The binder covers a mostly helical face of a DUF3502 domain-containing protein from Clostridia. This face is greasy and rich in aromatic side chains, with acidic residues scattered among them and a loop segment along one edge. The binder is an 88-residue minibinder that lays two long helices, helix 1 and helix 4, across it. A third helix adds a few contacts at the margin. The structures, and the effect of every sequence change, were computed with a predictive model; nothing here was measured.

Target sequence: MSIGCIPQKDLGFSFDMTPVQTEYAQMQAVEQEYFNPITNGLVEYDEAIDEALKKLDEAGIDCFLEEYQKQFNAFYESKNK

Starting binder sequence: QSSSSSSSSSSSSIISSFWKFIKKNFKKIVKFVKDLFIKFDAEREARREVRRSEREFIRLVRMYQRQGYMFMEATLKAAIVFLMAALA

Computed backbone of the complex, before any changes:
Amino acid sequence: MSIGCIPQKDLGFSFDMTPVQTEYAQMQAVEQEYFNPITNGLVEYDEAIDEALKKLDEAGIDCFLEEYQKQFNAFYESKNK
Amino acid sequence: QSSSSSSSSSSSSIISSFWKFIKKNFKKIVKFVKDLFIKFDAEREARREVRRSEREFIRLVRMYQRQGYMFMEATLKAAIVFLMAALA
């Protein structure tokens, strides 16, 4: 019985958004303008989700993911040499 | 000592595959998570169709959002928790 089986929530890794701060800010705006209305039930999910995902691409999600990968990989290497 | 160099190589391979999957499929993952939020709040029968790992995943996403992370980063951080568990 795994009563204390809790996923590790504290990764010990802290992402520095500075290299992608423009994309980060644009993604926050996309979340507020396109995703939050879906979450809040103000718009139909099936009608709104595709446009939200398109805006996410335009905000630079690919650049964000590339930078996250770089920083995580560097962190993991230094911790698990 | 069969694991000394291969454990380092195995972890790197798993991490590389994770990031390939994430970069290729992140928008699908976002769609999936939003769909899971709907199913999780629905009738009990629909909630039972959500697997335990999927329920744990959206619970982590919600936890990170409560800590102030935007949805996209919260989703990615939750995915990394699952990666780290698989590497352990």

In the starting model, binder helix 1 ran from Ile15, against target Tyr76, to Ile38, against target Tyr45. Between them, binder Trp19 sat on target Tyr68, Gln69 and Phe72, while binder Lys23, Lys27 and Lys31 paired with target Glu66, Asp57 and Asp50. Binder helix 4 placed Leu76, Ile80 and Met84 along a stripe formed by target Phe64, Leu65, Tyr68, Phe72 and Tyr76. Just before that helix, binder Met70 filled a pocket lined by target Tyr24, Met27, Gln28 and Phe64.

Each variant below was compared with the parent sequence, meaning the best design so far. A variant became the new parent only if it was a better predicted binder.

## Variant 1: Leu60→Thr and Glu73→Lys

This pair of substitutions, one in helix 3 and one in helix 4, was expected to reduce affinity severely. In the parent, binder Leu60 packed on target Lys9 at the edge of the site. Binder Glu73 was more central: it hydrogen-bonded to target Tyr24 and Tyr68 and lay against Phe64. The variant had no reliably modelled placement on the target, so no new contacts could be read. Reversing the charge at position 73 may have been the more disruptive change, given how many contacts Glu73 made, but the two substitutions were not tested apart.

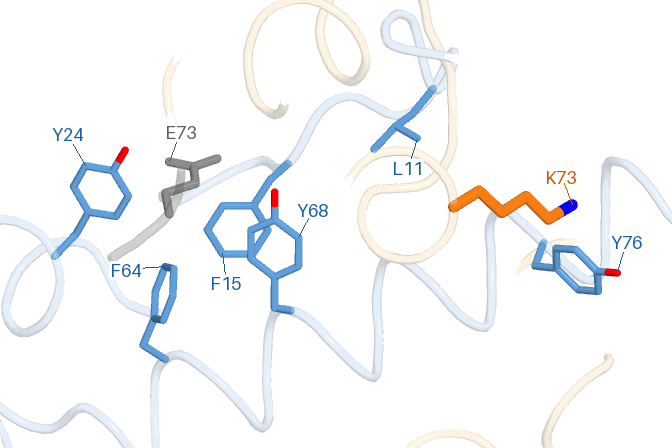
Close-up of Glu73→Lys laid onto the parent's pose, with the old side chain in gray, the new one in orange and target residues, including Tyr24, Phe64 and Tyr68, in blue. Each close-up shows one of several predicted models, with close polar atoms joined by dashes; the text follows the consensus of the predictions, so the two can differ.

## Variant 2: Val30→Ser and Phe71→His

With these two substitutions, predicted binding was again greatly reduced. Binder Val30, midway along helix 1, had packed on target Phe35 and Leu53. Binder Phe71, at the start of helix 4, had packed on target Glu31 and also hydrogen-bonded to it through its own backbone. No dependable pose emerged for the variant, so the fate of these contacts is unknown. Both changes put a more polar side chain where a hydrophobic one had been, which probably suited the greasy surface around Val30 poorly. How much each contributed cannot be said.

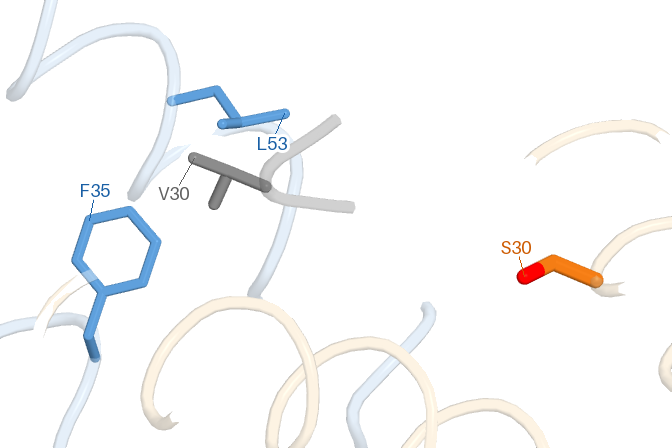
Close-up of Val30→Ser laid onto the parent's pose, with target Phe35 and Leu53.

## Variant 3: Leu76→Lys

This single substitution in helix 4 made the design a far poorer predicted binder. Binder Leu76 had sat in the middle of the helix 4 contact stripe, packing on target Phe64, Leu65 and Tyr68. Once it was lysine, the model no longer settled on a believable arrangement of the two proteins. The likely reason is that a charged side chain is costly to bury among hydrophobic and aromatic neighbors. Because nothing else was changed, the predicted loss can be assigned to this position.

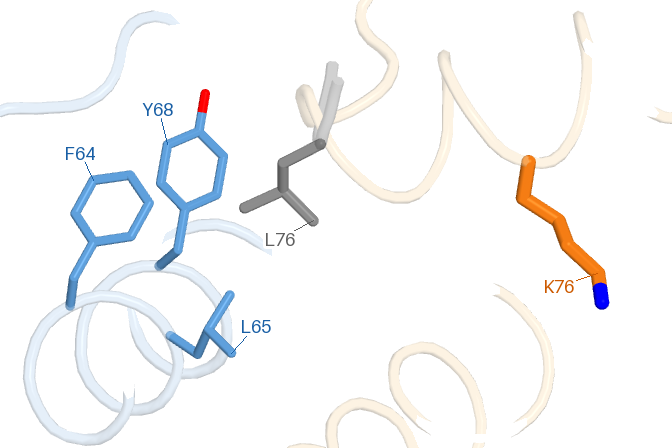
Close-up of Leu76→Lys laid onto the parent's pose, with target Phe64, Leu65 and Tyr68.

## Variant 4: Leu76→Ile and Lys77→Asp

Predicted binding was essentially unchanged by this pair, and the parent sequence was kept. Binder Ile76 packed on the same three target residues as Leu76 had: Phe64, Leu65 and Tyr68. Next to it, Lys77 had made only light contact with target Phe13 and Tyr68, whereas Asp77 formed a hydrogen bond to Tyr68. Elsewhere, the model lost the hydrogen bond from binder Trp19 to target Asn73 and the salt bridge from binder Lys31 to target Asp50. Isoleucine is about the same size as leucine and just as hydrophobic, which probably explains why the packing at position 76 survived.

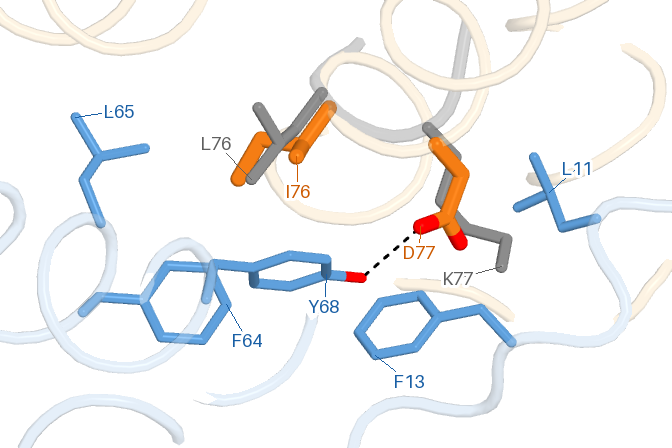
Close-up of Leu76→Ile and Lys77→Asp, with target Leu11, Phe13, Phe64, Leu65 and Tyr68.

## Variant 5: Lys77→Arg

This substitution was expected to enhance affinity, and Arg77 was carried forward into a new parent sequence. Position 77 lies in helix 4, facing the target's loop segment. There, binder Lys77 had been only loosely engaged with target Phe13 and Tyr68. Binder Arg77 packed on target Leu11, and its side chain hydrogen-bonded to the backbone of Phe13. The positive charge was kept, so the predicted gain probably came from the larger side chain's firmer hold on the loop.

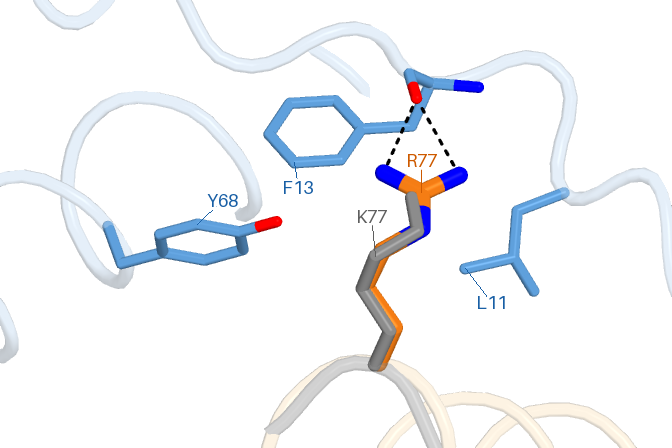
Close-up of Lys77→Arg, with target Leu11, Phe13 and Tyr68.

## Variant 6: Phe26→Met

Here the design became a poorer predicted binder, and Phe26 was retained. This residue sits in helix 1 and packed on target Ile61 and Leu65. Binder Met26 touched the same two residues, and binder Lys31 even picked up packing on target Tyr45. The listed contacts therefore do not account for the decline. One possibility is that methionine, lacking an aromatic ring, filled the space less well.

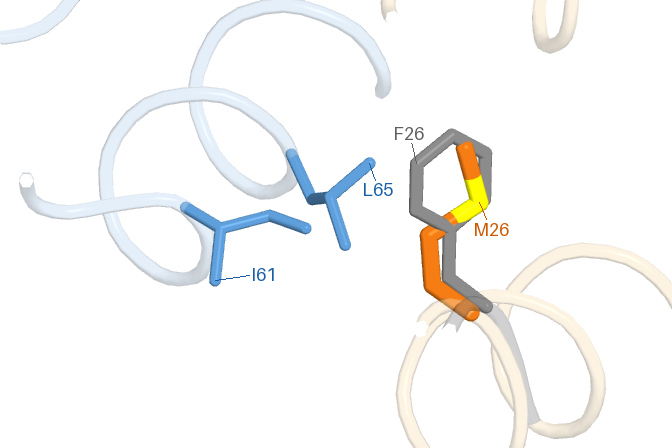
Close-up of Phe26→Met, with target Ile61 and Leu65.

## Variant 7: Lys31→Glu

Reversing the charge at this helix 1 position left predicted binding about where it was. In this parent's model, binder Lys31 packed on target Ile49 and Leu53 and hydrogen-bonded to Tyr45 through its backbone. Its salt bridge with Asp50, present in the starting model, was absent. Binder Glu31 kept both the packing and the backbone hydrogen bond. That continuity may explain the neutral result, although a negative charge near target Asp50 would not ordinarily be a favorable choice. The substitution was not adopted.

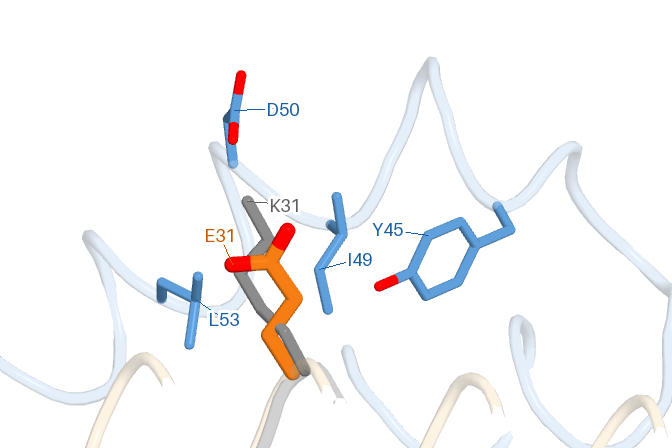
Close-up of Lys31→Glu, with target Tyr45, Ile49, Asp50 and Leu53.

## Variant 8: Lys34→Met and Ile38→Val

Together, these helix 1 substitutions gave a better predicted binder, and both were carried into the new parent sequence. Binder Lys34 had packed on target Phe35 and hydrogen-bonded to Thr39. Binder Met34 gave up that hydrogen bond but packed on Phe35, Ile38, Thr39 and Ile49. Binder Val38 kept the contact with target Tyr45 that Ile38 had made. Nearby, binder Phe37 now reached target Thr39, and binder Phe71 reached target Phe35. An uncharged, hydrophobic side chain at position 34 plausibly suited this patch better than lysine, but the pair was tested only together, so the predicted gain belongs to both.

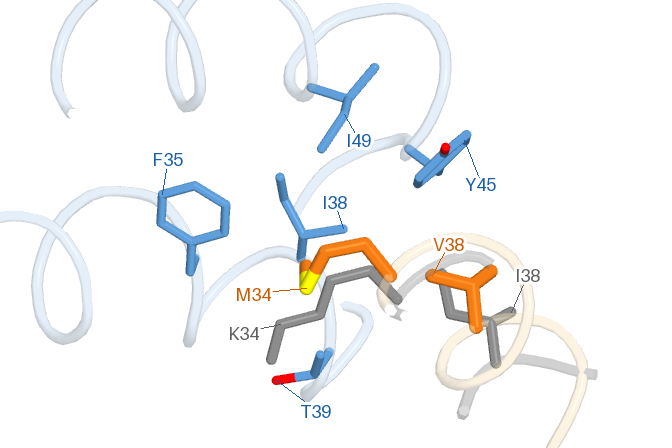
Close-up of Lys34→Met and Ile38→Val, with target Phe35, Ile38, Thr39, Tyr45 and Ile49.

## Variant 9: Met34→Trp and Val81→Thr

This combination was expected to hurt binding, so Met34 and Val81 stayed. Binder Trp34 kept all of methionine's packing partners and added a side-chain hydrogen bond to the backbone of target Phe35. In helix 4, binder Val81 had packed on target Gln8 and Leu11, while Thr81 packed on Ile6 instead. Binder Lys31 lost both its backbone hydrogen bond to target Tyr45 and its salt bridge with Asp50, and Trp19 lost its hydrogen bond to Asn73. The bulk of tryptophan may have disturbed its surroundings, but the threonine could also have contributed.

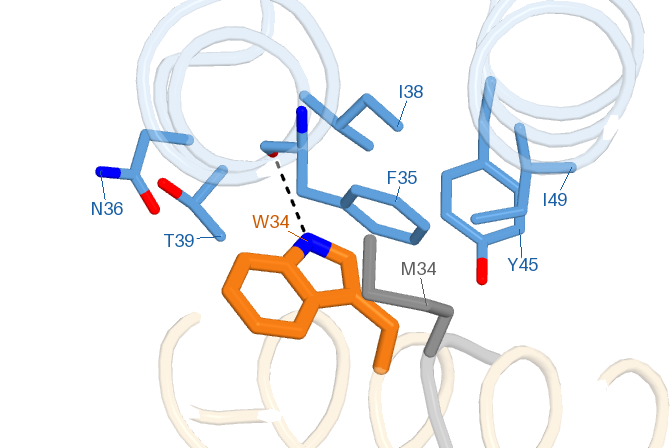
Close-up of Met34→Trp, with target Phe35, Asn36, Ile38, Thr39, Tyr45 and Ile49.

## Variant 10: Phe37→Thr

The predicted affinity barely moved with this substitution near the end of helix 1. Binder Phe37 had packed on a single target residue, Thr39. Binder Thr37 scarcely reached it, and Met34 lost its own contact with Thr39 as well. A large aromatic side chain thus became a small polar one at little predicted cost, which suggests that this edge of the interface contributed little. Phe37 remained in the parent sequence.

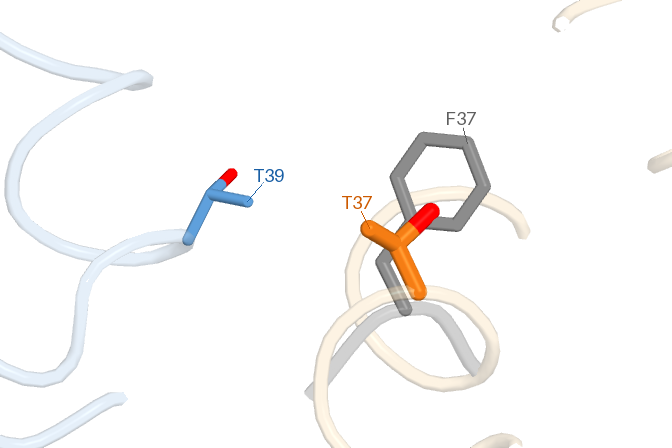
Close-up of Phe37→Thr, with target Thr39.

## Variant 11: Ser13→Glu and Phe32→Tyr

Neither an advantage nor a penalty was predicted for this pair. Binder Ser13, near the start of helix 1, and Phe32, farther along it, had no lasting contact with the target. The same was true of Glu13 and Tyr32. With no target residue engaged before or after, the neutral prediction is unsurprising, and the parent sequence stood.

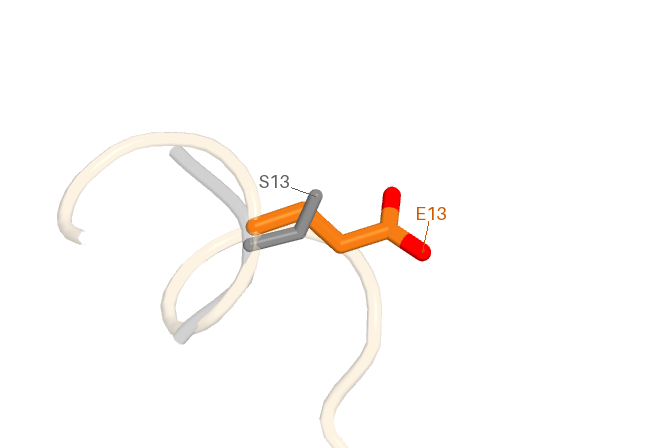
Close-up of Ser13→Glu, with no target residue close enough to be drawn.

## Variant 12: Ile80→Leu

This helix 4 substitution was predicted to make no real difference. Binder Ile80 packed on target Leu11, Tyr68 and Phe72, and Leu80 packed on the same three. The two side chains are similar in size and equally free of charge, so this surface probably accommodates either. Isoleucine was kept.

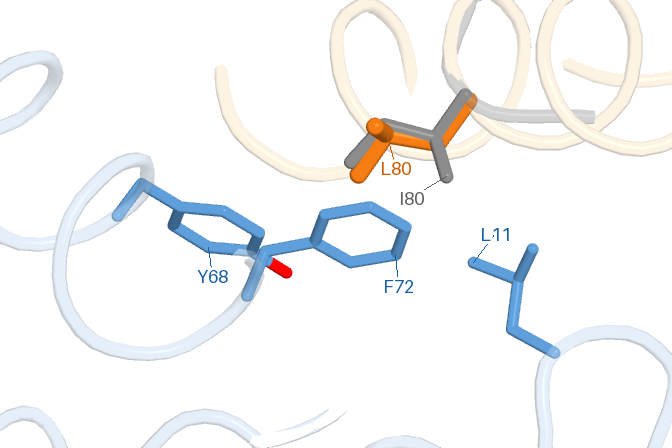
Close-up of Ile80→Leu, with target Leu11, Tyr68 and Phe72.

## Variant 13: Ile15→Leu and Gln65→Lys

Predicted binding held steady with these two substitutions, despite additional contacts. Binder Ile15, early in helix 1, had packed on target Tyr76; Leu15 packed on Tyr76 and Phe72. In helix 3, binder Gln65 had only brushed target Glu31, while Lys65 formed a salt bridge with it, as their opposite charges allow. The contacts do not explain why these additions brought no predicted benefit. Neither change was carried forward.

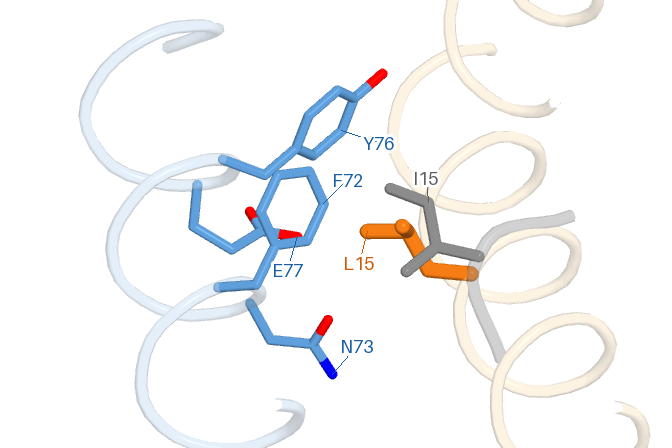
Close-up of Ile15→Leu, with target Phe72, Asn73, Tyr76 and Glu77.

## Variant 14: Val38→Trp and Arg77→Trp

Introducing two tryptophans, one in helix 1 and one in helix 4, was expected to reduce affinity drastically. Binder Trp38 still packed on target Tyr45, as Val38 had. Binder Arg77 had packed on target Leu11 and hydrogen-bonded to Tyr68 and the backbone of Phe13. Trp77 replaced those hydrogen bonds with broad packing on Gln8, Leu11, Phe13, Tyr68 and Phe72. Elsewhere, binder Met34 and Phe37 lost contact with target Thr39, and Lys27 no longer packed on Asp57. Added bulk may have strained the fit, but the responsible substitution cannot be identified.

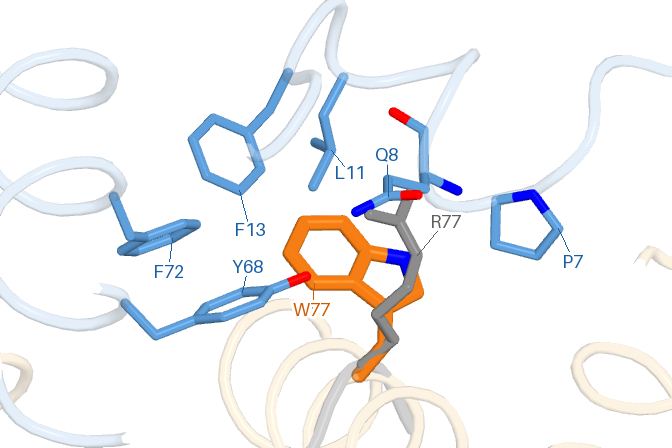
Close-up of Arg77→Trp, with target Pro7, Gln8, Leu11, Phe13, Tyr68 and Phe72.

## Variant 15: Ile15→Val

Trimming this helix 1 side chain left the prediction much the same. Binder Val15 packed on target Tyr76, just as Ile15 had. Valine is slightly smaller but still hydrophobic, which was apparently enough for this outer contact. The parent sequence did not change.

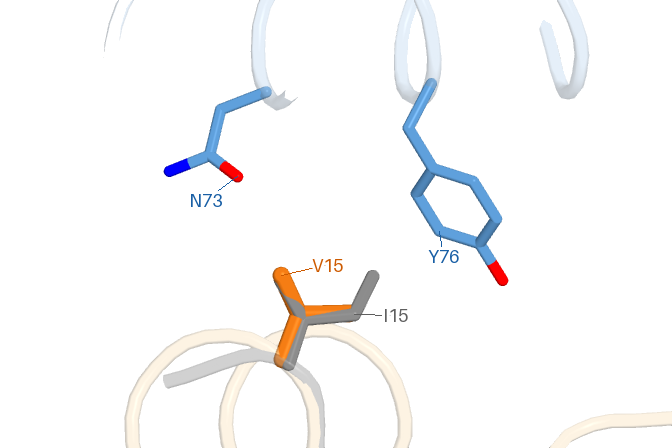
Close-up of Ile15→Val, with target Asn73 and Tyr76.

## Variant 16: Met70→Phe

The variant was predicted to bind about as well as its parent. Position 70, in the loop before helix 4, faces target Tyr24, Met27, Gln28 and Phe64, and both Met70 and Phe70 packed on all four. Binder Glu73 gained packing on target Tyr24, while Trp19 lost its hydrogen bond to Asn73. The pocket appears to accept either large hydrophobic side chain. Methionine stayed in place.

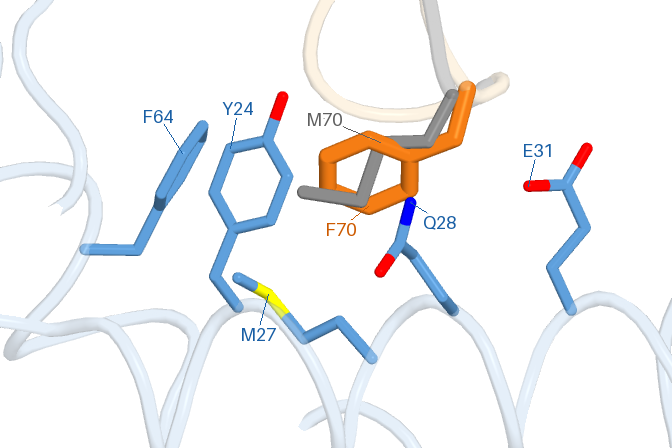
Close-up of Met70→Phe, with target Tyr24, Met27, Gln28, Glu31 and Phe64.

## Variant 17: Met70→Gly and Met72→Thr

This pair yielded a poorer predicted binder. Binder Gly70, with no side chain to offer, lost all four of Met70's packing partners and only grazed target Glu31. At the start of helix 4, binder Met72 had packed on target Phe35 and Leu56, whereas Thr72 packed on Met27 instead. The hydrogen bond from binder Trp19 to target Asn73 also disappeared. Losing two large hydrophobic side chains probably weakened the modelled interface, though their separate shares are unknown.

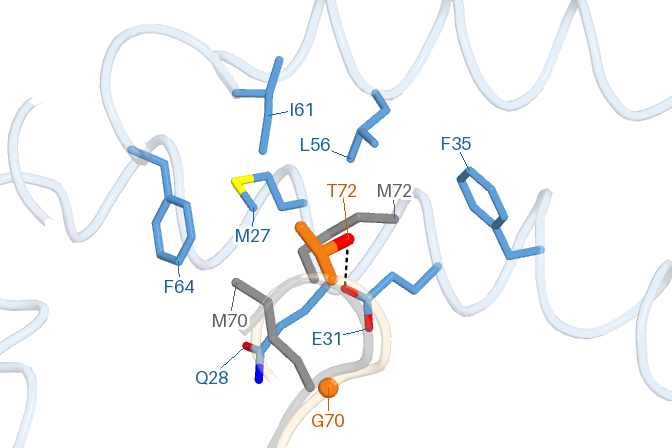
Close-up of Met70→Gly and Met72→Thr, with target Met27, Gln28, Glu31, Phe35, Leu56, Ile61 and Phe64.

## The best design and what this target wants

The overall best was the parent sequence established by variant 8. It differs from the starting design by Lys34→Met, Ile38→Val and Lys77→Arg, and is predicted to be a much better binder than that design.

Best binder sequence: QSSSSSSSSSSSSIISSFWKFIKKNFKKIVKFVMDLFVKFDAEREARREVRRSEREFIRLVRMYQRQGYMFMEATLRAAIVFLMAALA

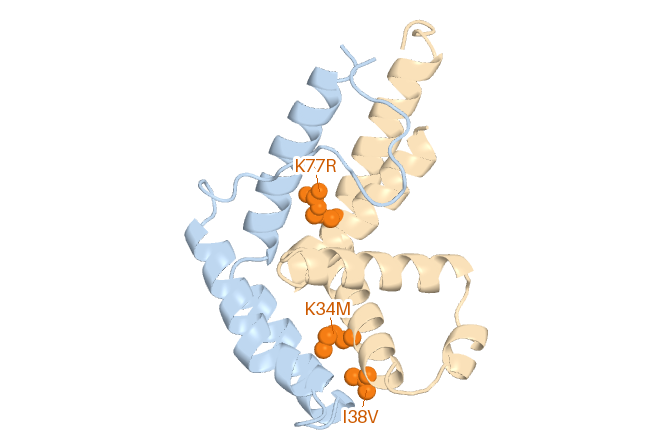
The whole final complex, with the target in pale blue, the binder in pale orange and the side chains that differ from the start shown as orange spheres.

The predictions favor a binder that keeps a hydrophobic core on both long helices. Position 76 needs an uncharged, hydrophobic side chain facing target Phe64, Leu65 and Tyr68: lysine alone was predicted to be ruinous, while isoleucine was tolerated alongside a second change. Position 80 accepted isoleucine or leucine, and position 15 accepted isoleucine, valine or, in a paired test, leucine. At position 26, phenylalanine was favored over methionine.

Position 70 suits a large hydrophobic side chain, either methionine or phenylalanine. Glycine there was unfavorable when combined with threonine at position 72. At position 34, methionine appeared in the improved pair and tryptophan in a worse one, which hints at a hydrophobic side chain of moderate size, without proving it. Valine at position 30, phenylalanine at 71 and glutamate at 73 are best kept for now, because their replacements appeared only in pairs with large predicted losses.

Along the target's loop, arginine at position 77 is the clearest polar improvement, combining packing on Leu11 with a hydrogen bond to the backbone of Phe13. Tryptophan there should be treated with caution, though it was tested only with a second tryptophan at position 38. Positions 13, 32 and 37 appear more permissive, as does position 31, where even a charge reversal was predicted to be neutral. Above all, the predictions advise against burying charge in the greasy stripe, and they show that extra contacts alone do not guarantee a better predicted binder.